Redesigning a minibinder for an archaeal HEAT repeat protein

The target is a HEAT repeat domain-containing protein from Archaea.

Target sequence: MRVDSMSVADRVPGVSEYGSVDPAPPSRETNVSSLRTTLLDENSKMFERMRAVFSLRNDRSSEAVSALCEGFKASSALLRHELAYVLGQMQDNLAVPTLIDVLSDESEHVMVRHEAAEALGAIGDRTARPVLQQFLTDPLPEVSESCEVALDLLALCDEPTEIDW

Starting minibinder: MRRRRRRLDEADDRLLSRAKEIANHLANNPTPANREFLREIREDLEWKIEWGEEQGDPRLSRILRQIYEELKKILQ

All structures and changes in binding described here are a computational model's assessment of predicted interfaces, not measurements.

The first mutant combines N34R and K48A, and the predicted effect is strongly negative compared with the starting design, our initial reference. Both positions lie in the binder's second helix. N34 hydrogen-bonds to target H109, while K48 hydrogen-bonds to the backbone of target P23 and lies against P23, A24 and F47. The model cannot place the mutant reliably, and either substitution could be responsible.

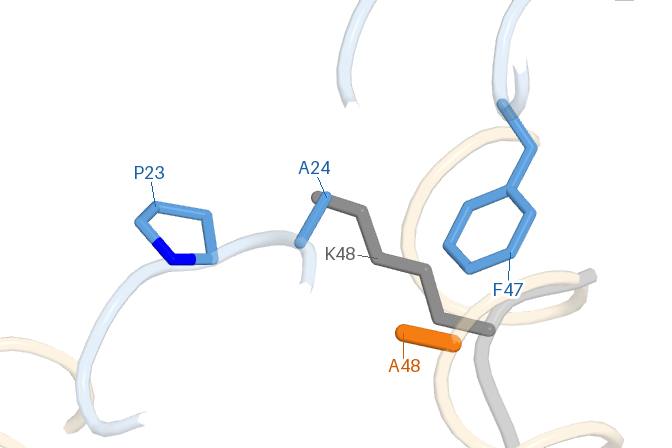
K48A near target P23, A24 and F47, with the mutant overlaid on the reference pose, the old side chain in gray, the new one in orange and target residues in blue. Only one of the repeated predictions is pictured each time, with dashes for its possible hydrogen bonds; the discussion ignores those that don't recur across predictions.

N34Q, made alone, also has a large negative predicted effect. Glutamine offers the same amide as asparagine on a side chain one carbon longer, yet no dependable binding arrangement emerges. The hydrogen bond to target H109 may require asparagine's exact reach.

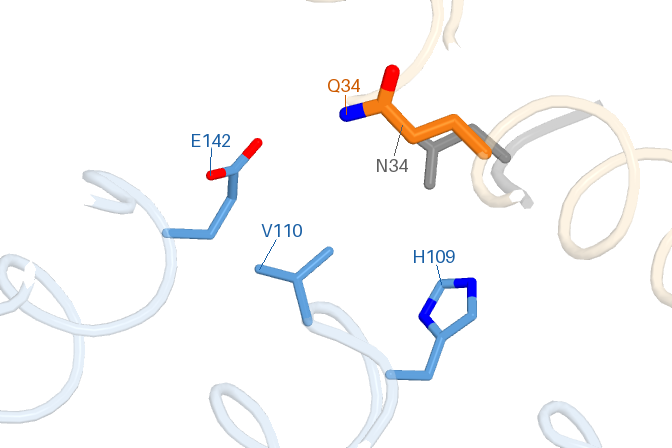
N34Q with target H109, V110 and E142.

With R4P, near the start of the first helix, the predicted effect is neutral. The arginine only grazes target E17 and Y18, and the proline makes no consistent contact. The binder shifts on the target, but there seems to be little here to lose. The reference keeps R4.

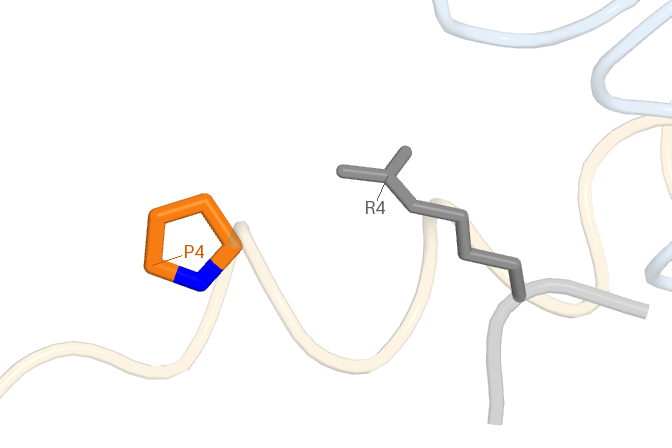
R4P, with the old binder overlaid on the new pose and no target residue near enough to show.

For N34Y, the predicted effect is sharply negative. A large aromatic ring replaces the small amide that bonds to target H109, and the binder's placement becomes uncertain. Tyrosine and glutamine can both form hydrogen bonds, so that ability is apparently not enough without the right size and geometry.

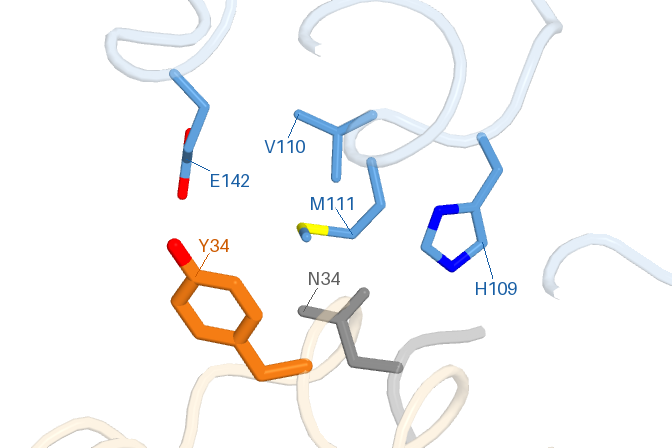
N34Y with target H109, V110, M111 and E142.

R59A, in the third helix, leaves predicted binding essentially unchanged. The arginine brushes target Y18, S20 and V21, and in a shifted pose the alanine brushes target R11. Neither appears to contribute much, and the substitution is not kept.

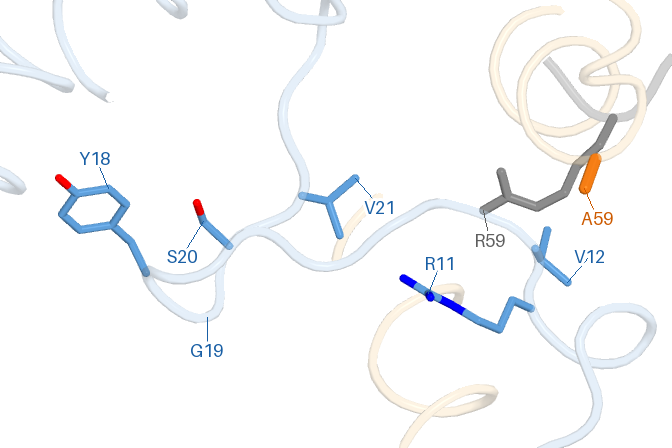
R59A with target R11, V12, Y18, G19, S20 and V21.

Pairing R4N with F37I gives a strongly negative predicted effect. While R4 is peripheral, F37 in the second helix nestles among target A77, L78, H81, H109 and M111. The mutant has no trustworthy pose. Losing that ring is the likelier cause, though this pair cannot separate the two changes.

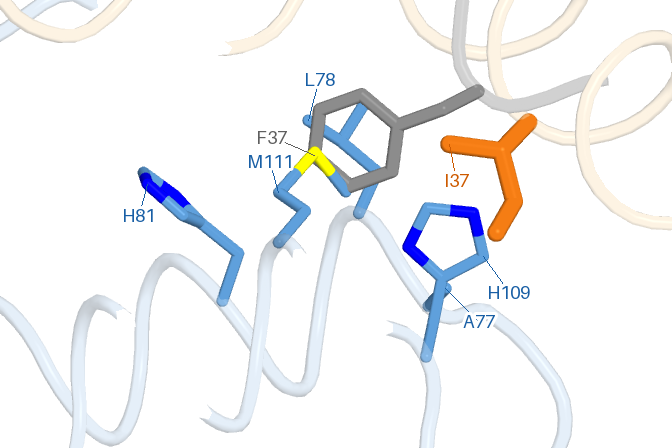
F37I with target A77, L78, H81, H109 and M111.

Next come R18S and E40F, whose joint predicted effect is heavily negative. In the reference, R18 of the first helix forms a salt bridge with target E82 and rests on Y85. E40 of the second helix hydrogen-bonds to target S76 and touches L78. Serine lacks the charge and reach for the salt bridge, and phenylalanine cannot make the hydrogen bond. With no reliable model of the complex, we cannot say which loss matters more.

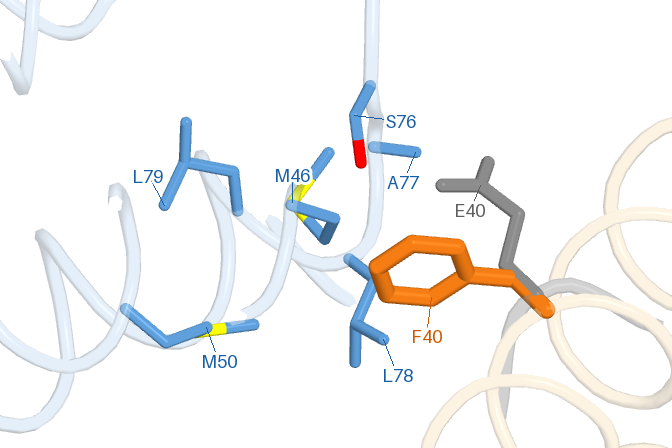
E40F near target M46, M50, S76, A77, L78 and L79, with the mutant overlaid on the reference pose.

F37I on its own has a strongly negative predicted effect, again leaving the binder without a well-defined position. It is therefore sufficient to account for the earlier result with R4N. Isoleucine is hydrophobic too, but it is shorter and branched, and probably cannot fill the space that a flat ring occupies between target L78, H81 and M111.

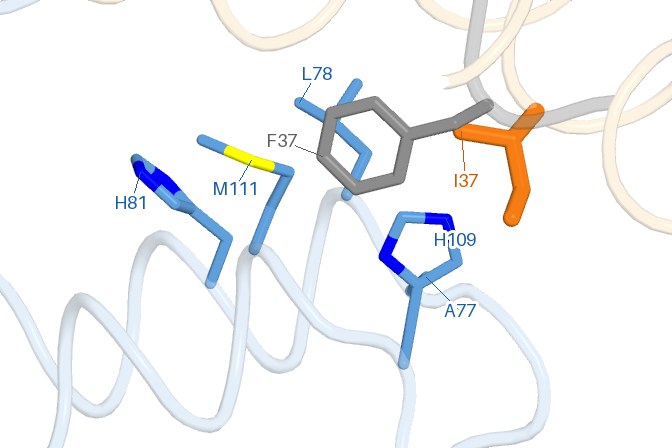
F37I as a single substitution, with target A77, L78, H81, H109 and M111.

The predicted effect of R7H, D12S and L26V, all in the first helix, is negative. The pose moves, and H7 finds a contact with target Y18 that the arginine lacked. Meanwhile, S12 gives up the aspartate's faint touch on target V21, and V26 loses the leucine's contact with target M111. That lost hydrophobic contact is a plausible cause, but it is not tested separately.

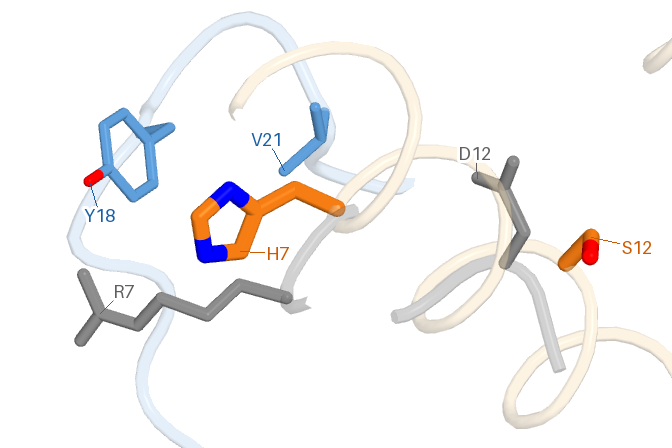
R7H and D12S near target Y18 and V21, with the old binder overlaid on the new pose.

L60N, in the third helix, produces a negative predicted effect. The leucine hardly reaches target S20, whereas the asparagine meets target R11 and V12 and hydrogen-bonds to the V12 backbone. Elsewhere, binder R18 comes away from target Y85. The contacts do not clearly explain the result, and they show that an extra hydrogen bond need not mean a better design.

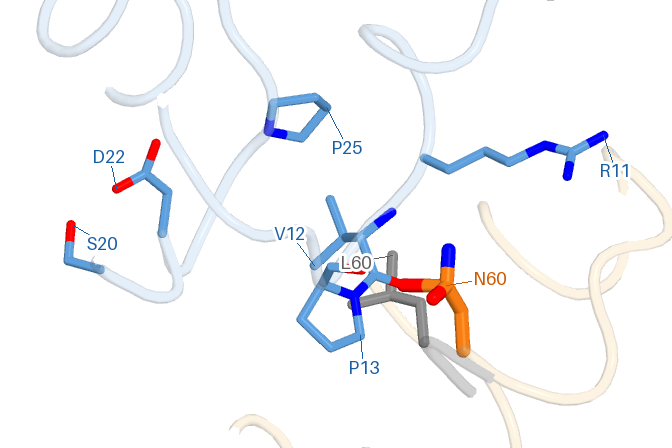
L60N with target R11, V12, P13, S20, D22 and P25.

For D44F, in the second helix, the predicted effect is positive. The aspartate sat against target L78, a poor partner for a charged group. As the binder repositions, the phenylalanine contacts target P23, A24, F47 and M50. Covering this nonpolar patch with a ring probably explains the gain, and the mutant becomes the reference.

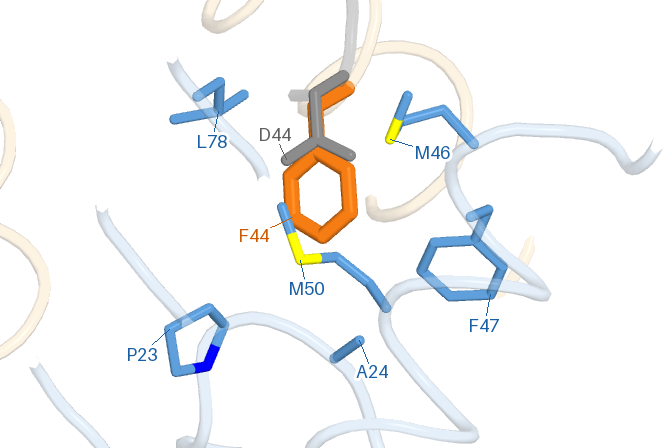
D44F with target P23, A24, M46, F47, M50 and L78.

Adding R18H and W51I to that design has a large negative predicted effect. Histidine loses the salt bridge to target E82 and only skims H114 and E115. In the second helix, isoleucine fails to keep the tryptophan's contacts with target P25 and F47. The binder moves, bringing its W47 against target A24 but breaking A33's backbone hydrogen bond to target H109 and E40's packing against target S76. The disruption is widespread and cannot be assigned to one substitution.

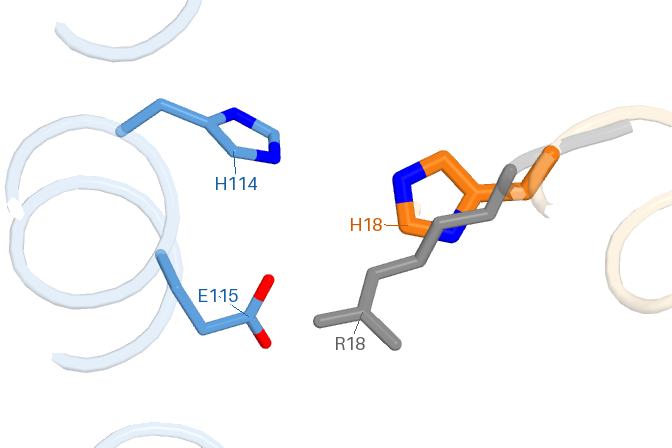
R18H near target H114 and E115, with the old binder overlaid on the new pose.

I41Y and W47Q, both in the second helix, together have a positive predicted effect. Tyrosine retains the isoleucine's contact with target L78. Glutamine stays against target F47, as the tryptophan did, and adds a hydrogen bond to its backbone. That bond may help, but so may the larger side chain at 41 or the accompanying shift in pose. Both substitutions enter the reference.

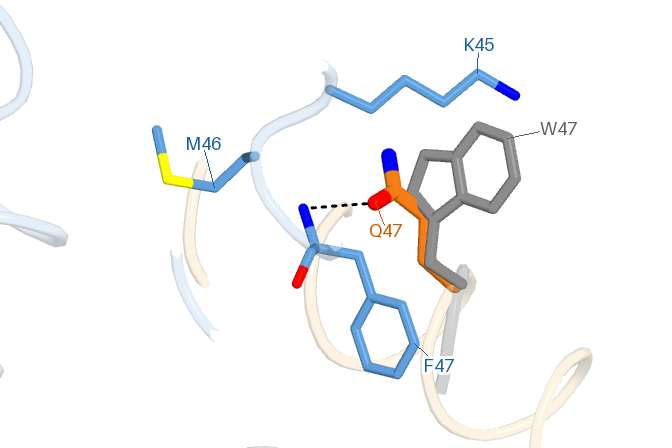
W47Q with target K45, M46 and F47.

With K48Y, the predicted effect is positive. In the current reference, the lysine hydrogen-bonds to the backbone of target D22 and P23 and touches P23 and F47. Tyrosine keeps the bond to D22 and spreads across target P23, A24, P25 and F47, while binder W51 gains a contact with target R51. A ring bearing a hydroxyl seems well suited to this proline-rich loop, which presents both nonpolar surface and exposed backbone. Y48 is carried forward.

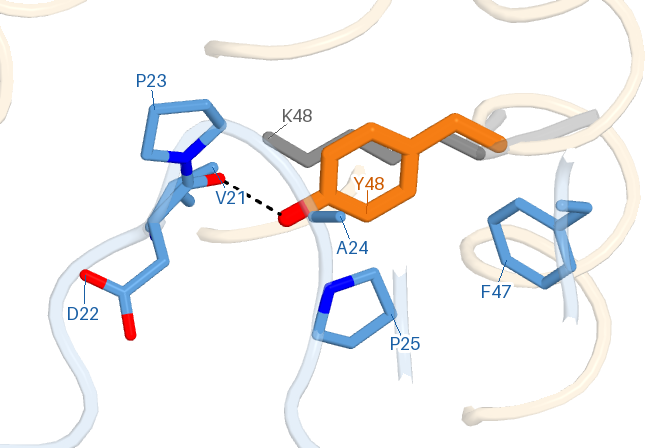
K48Y with target V21, D22, P23, A24, P25 and F47.

The combination of L8E, R18Q and L64Y has a roughly neutral predicted effect, although the pose and many contacts change. Position 8 exchanges packing against target Y18 for a salt bridge with target R11. Q18 loses target E82, Y85 and P23, and merely grazes V21. In the third helix, Y64 reaches target P13 and P23 and bonds to the P23 backbone, where leucine had no lasting contact.

Binder A11 and R14 also pick up contacts between target G14 and V21, but H25 leaves target M111, and Y48 loses target D22 and P23. Gains and losses appear to cancel, which suggests that the R18 salt bridge can be compensated for. The reference stays as it is.

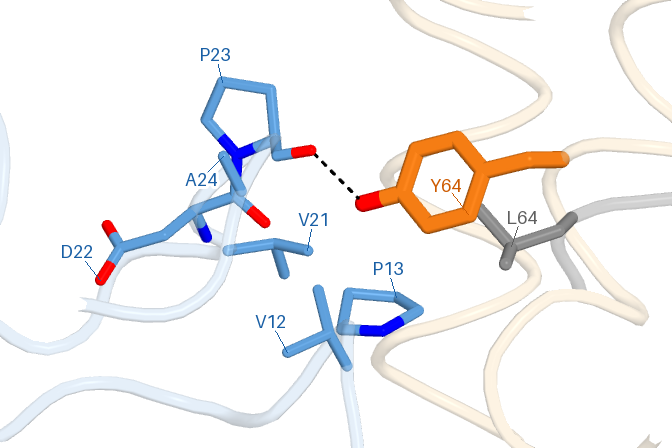
L64Y with target V12, P13, V21, D22, P23 and A24.

F44W has a negative predicted effect. By now the phenylalanine touches target L78 as well as P23, A24, F47 and M50. Tryptophan adds a hydrogen bond to the P23 backbone but loses A24 and L78. In addition, binder R18 parts from target P23, and H25 from target M111. The patch seems to prefer phenylalanine to both the charged aspartate and this bulkier ring, so F44 remains.

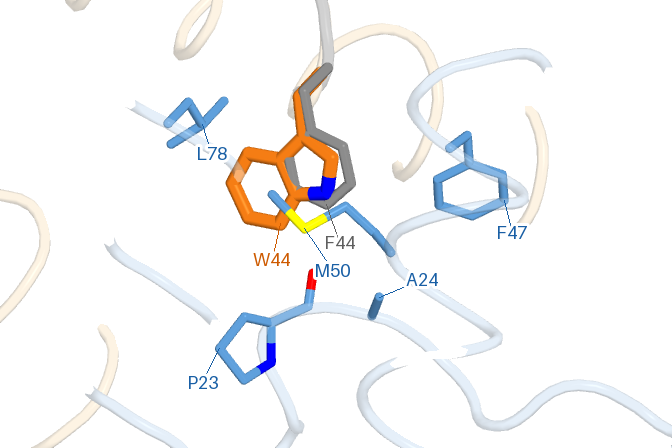
F44W with target P23, A24, F47, M50 and L78.

When D12L, A33P and W51Y are made together, the predicted effect is positive. Leucine turns the aspartate's glancing contact with target V21 into hydrophobic packing. Proline, near the start of the second helix where its rigidity is often tolerated, preserves the backbone hydrogen bond to target H109. Tyrosine holds on to target P25 and F47 but lets go of target R51.

Elsewhere, binder A11 meets target V15, and R14 contacts target S20 and bonds to the G19 backbone, while H25 loses target M111. A closer fit between the first helix and the target's N-terminal loop may explain the gain, though no single substitution can be credited. All three are kept.

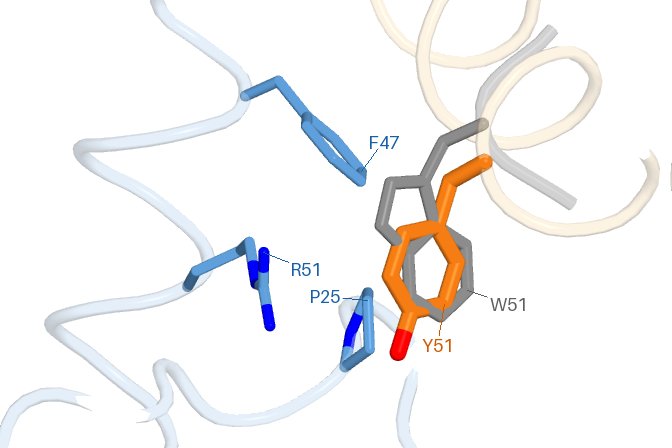
W51Y with target P25, F47 and R51.

This mutant is the best design overall. It carries D12L, A33P, I41Y, D44F, W47Q, K48Y and W51Y, its interface is modelled with confidence, and its predicted binding is far better than that of the starting design.

Final sequence: MRRRRRRLDEALDRLLSRAKEIANHLANNPTPPNREFLREYREFLEQYIEYGEEQGDPRLSRILRQIYEELKKILQ

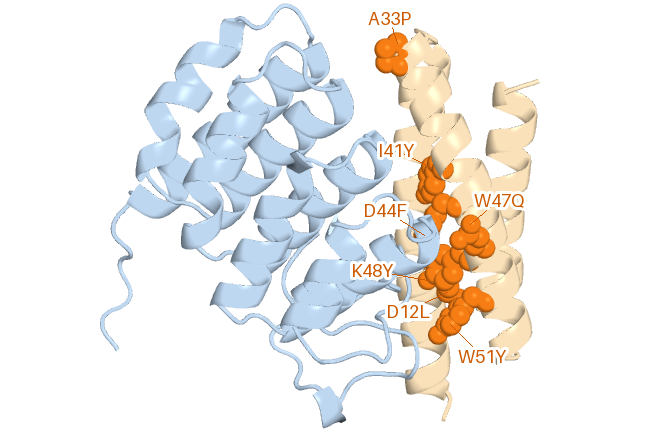
The final complex, with the target in pale blue, the binder in pale orange and side chains that differ from the start as orange spheres.

For this target, the predictions favor an interface centered on the binder's second helix. At one end, they call for asparagine at 34 to hydrogen-bond with target H109, and phenylalanine at 37 to fit among target L78, H81 and M111. Further along, they prefer phenylalanine at 44 on the nonpolar patch around target F47 and M50, and tyrosine at 48 against the target's D22 to P25 loop.

The evidence for other positions comes from combined substitutions and is less direct. The favored design has E40 bonding to target S76, Y41 against target L78, Q47 bonding to the backbone of target F47, and an aromatic ring at 51 against target P25 and F47. Its first helix supplies leucines at 12 and 26 for target V21 and M111, and arginine at 18 for target E82.

The predictions argue against longer side chains at 34, isoleucine at 37, and aspartate or tryptophan at 44. The substitutions tried in the third helix bring no net gain, and new hydrogen bonds are a poor guide when they come at the cost of existing packing.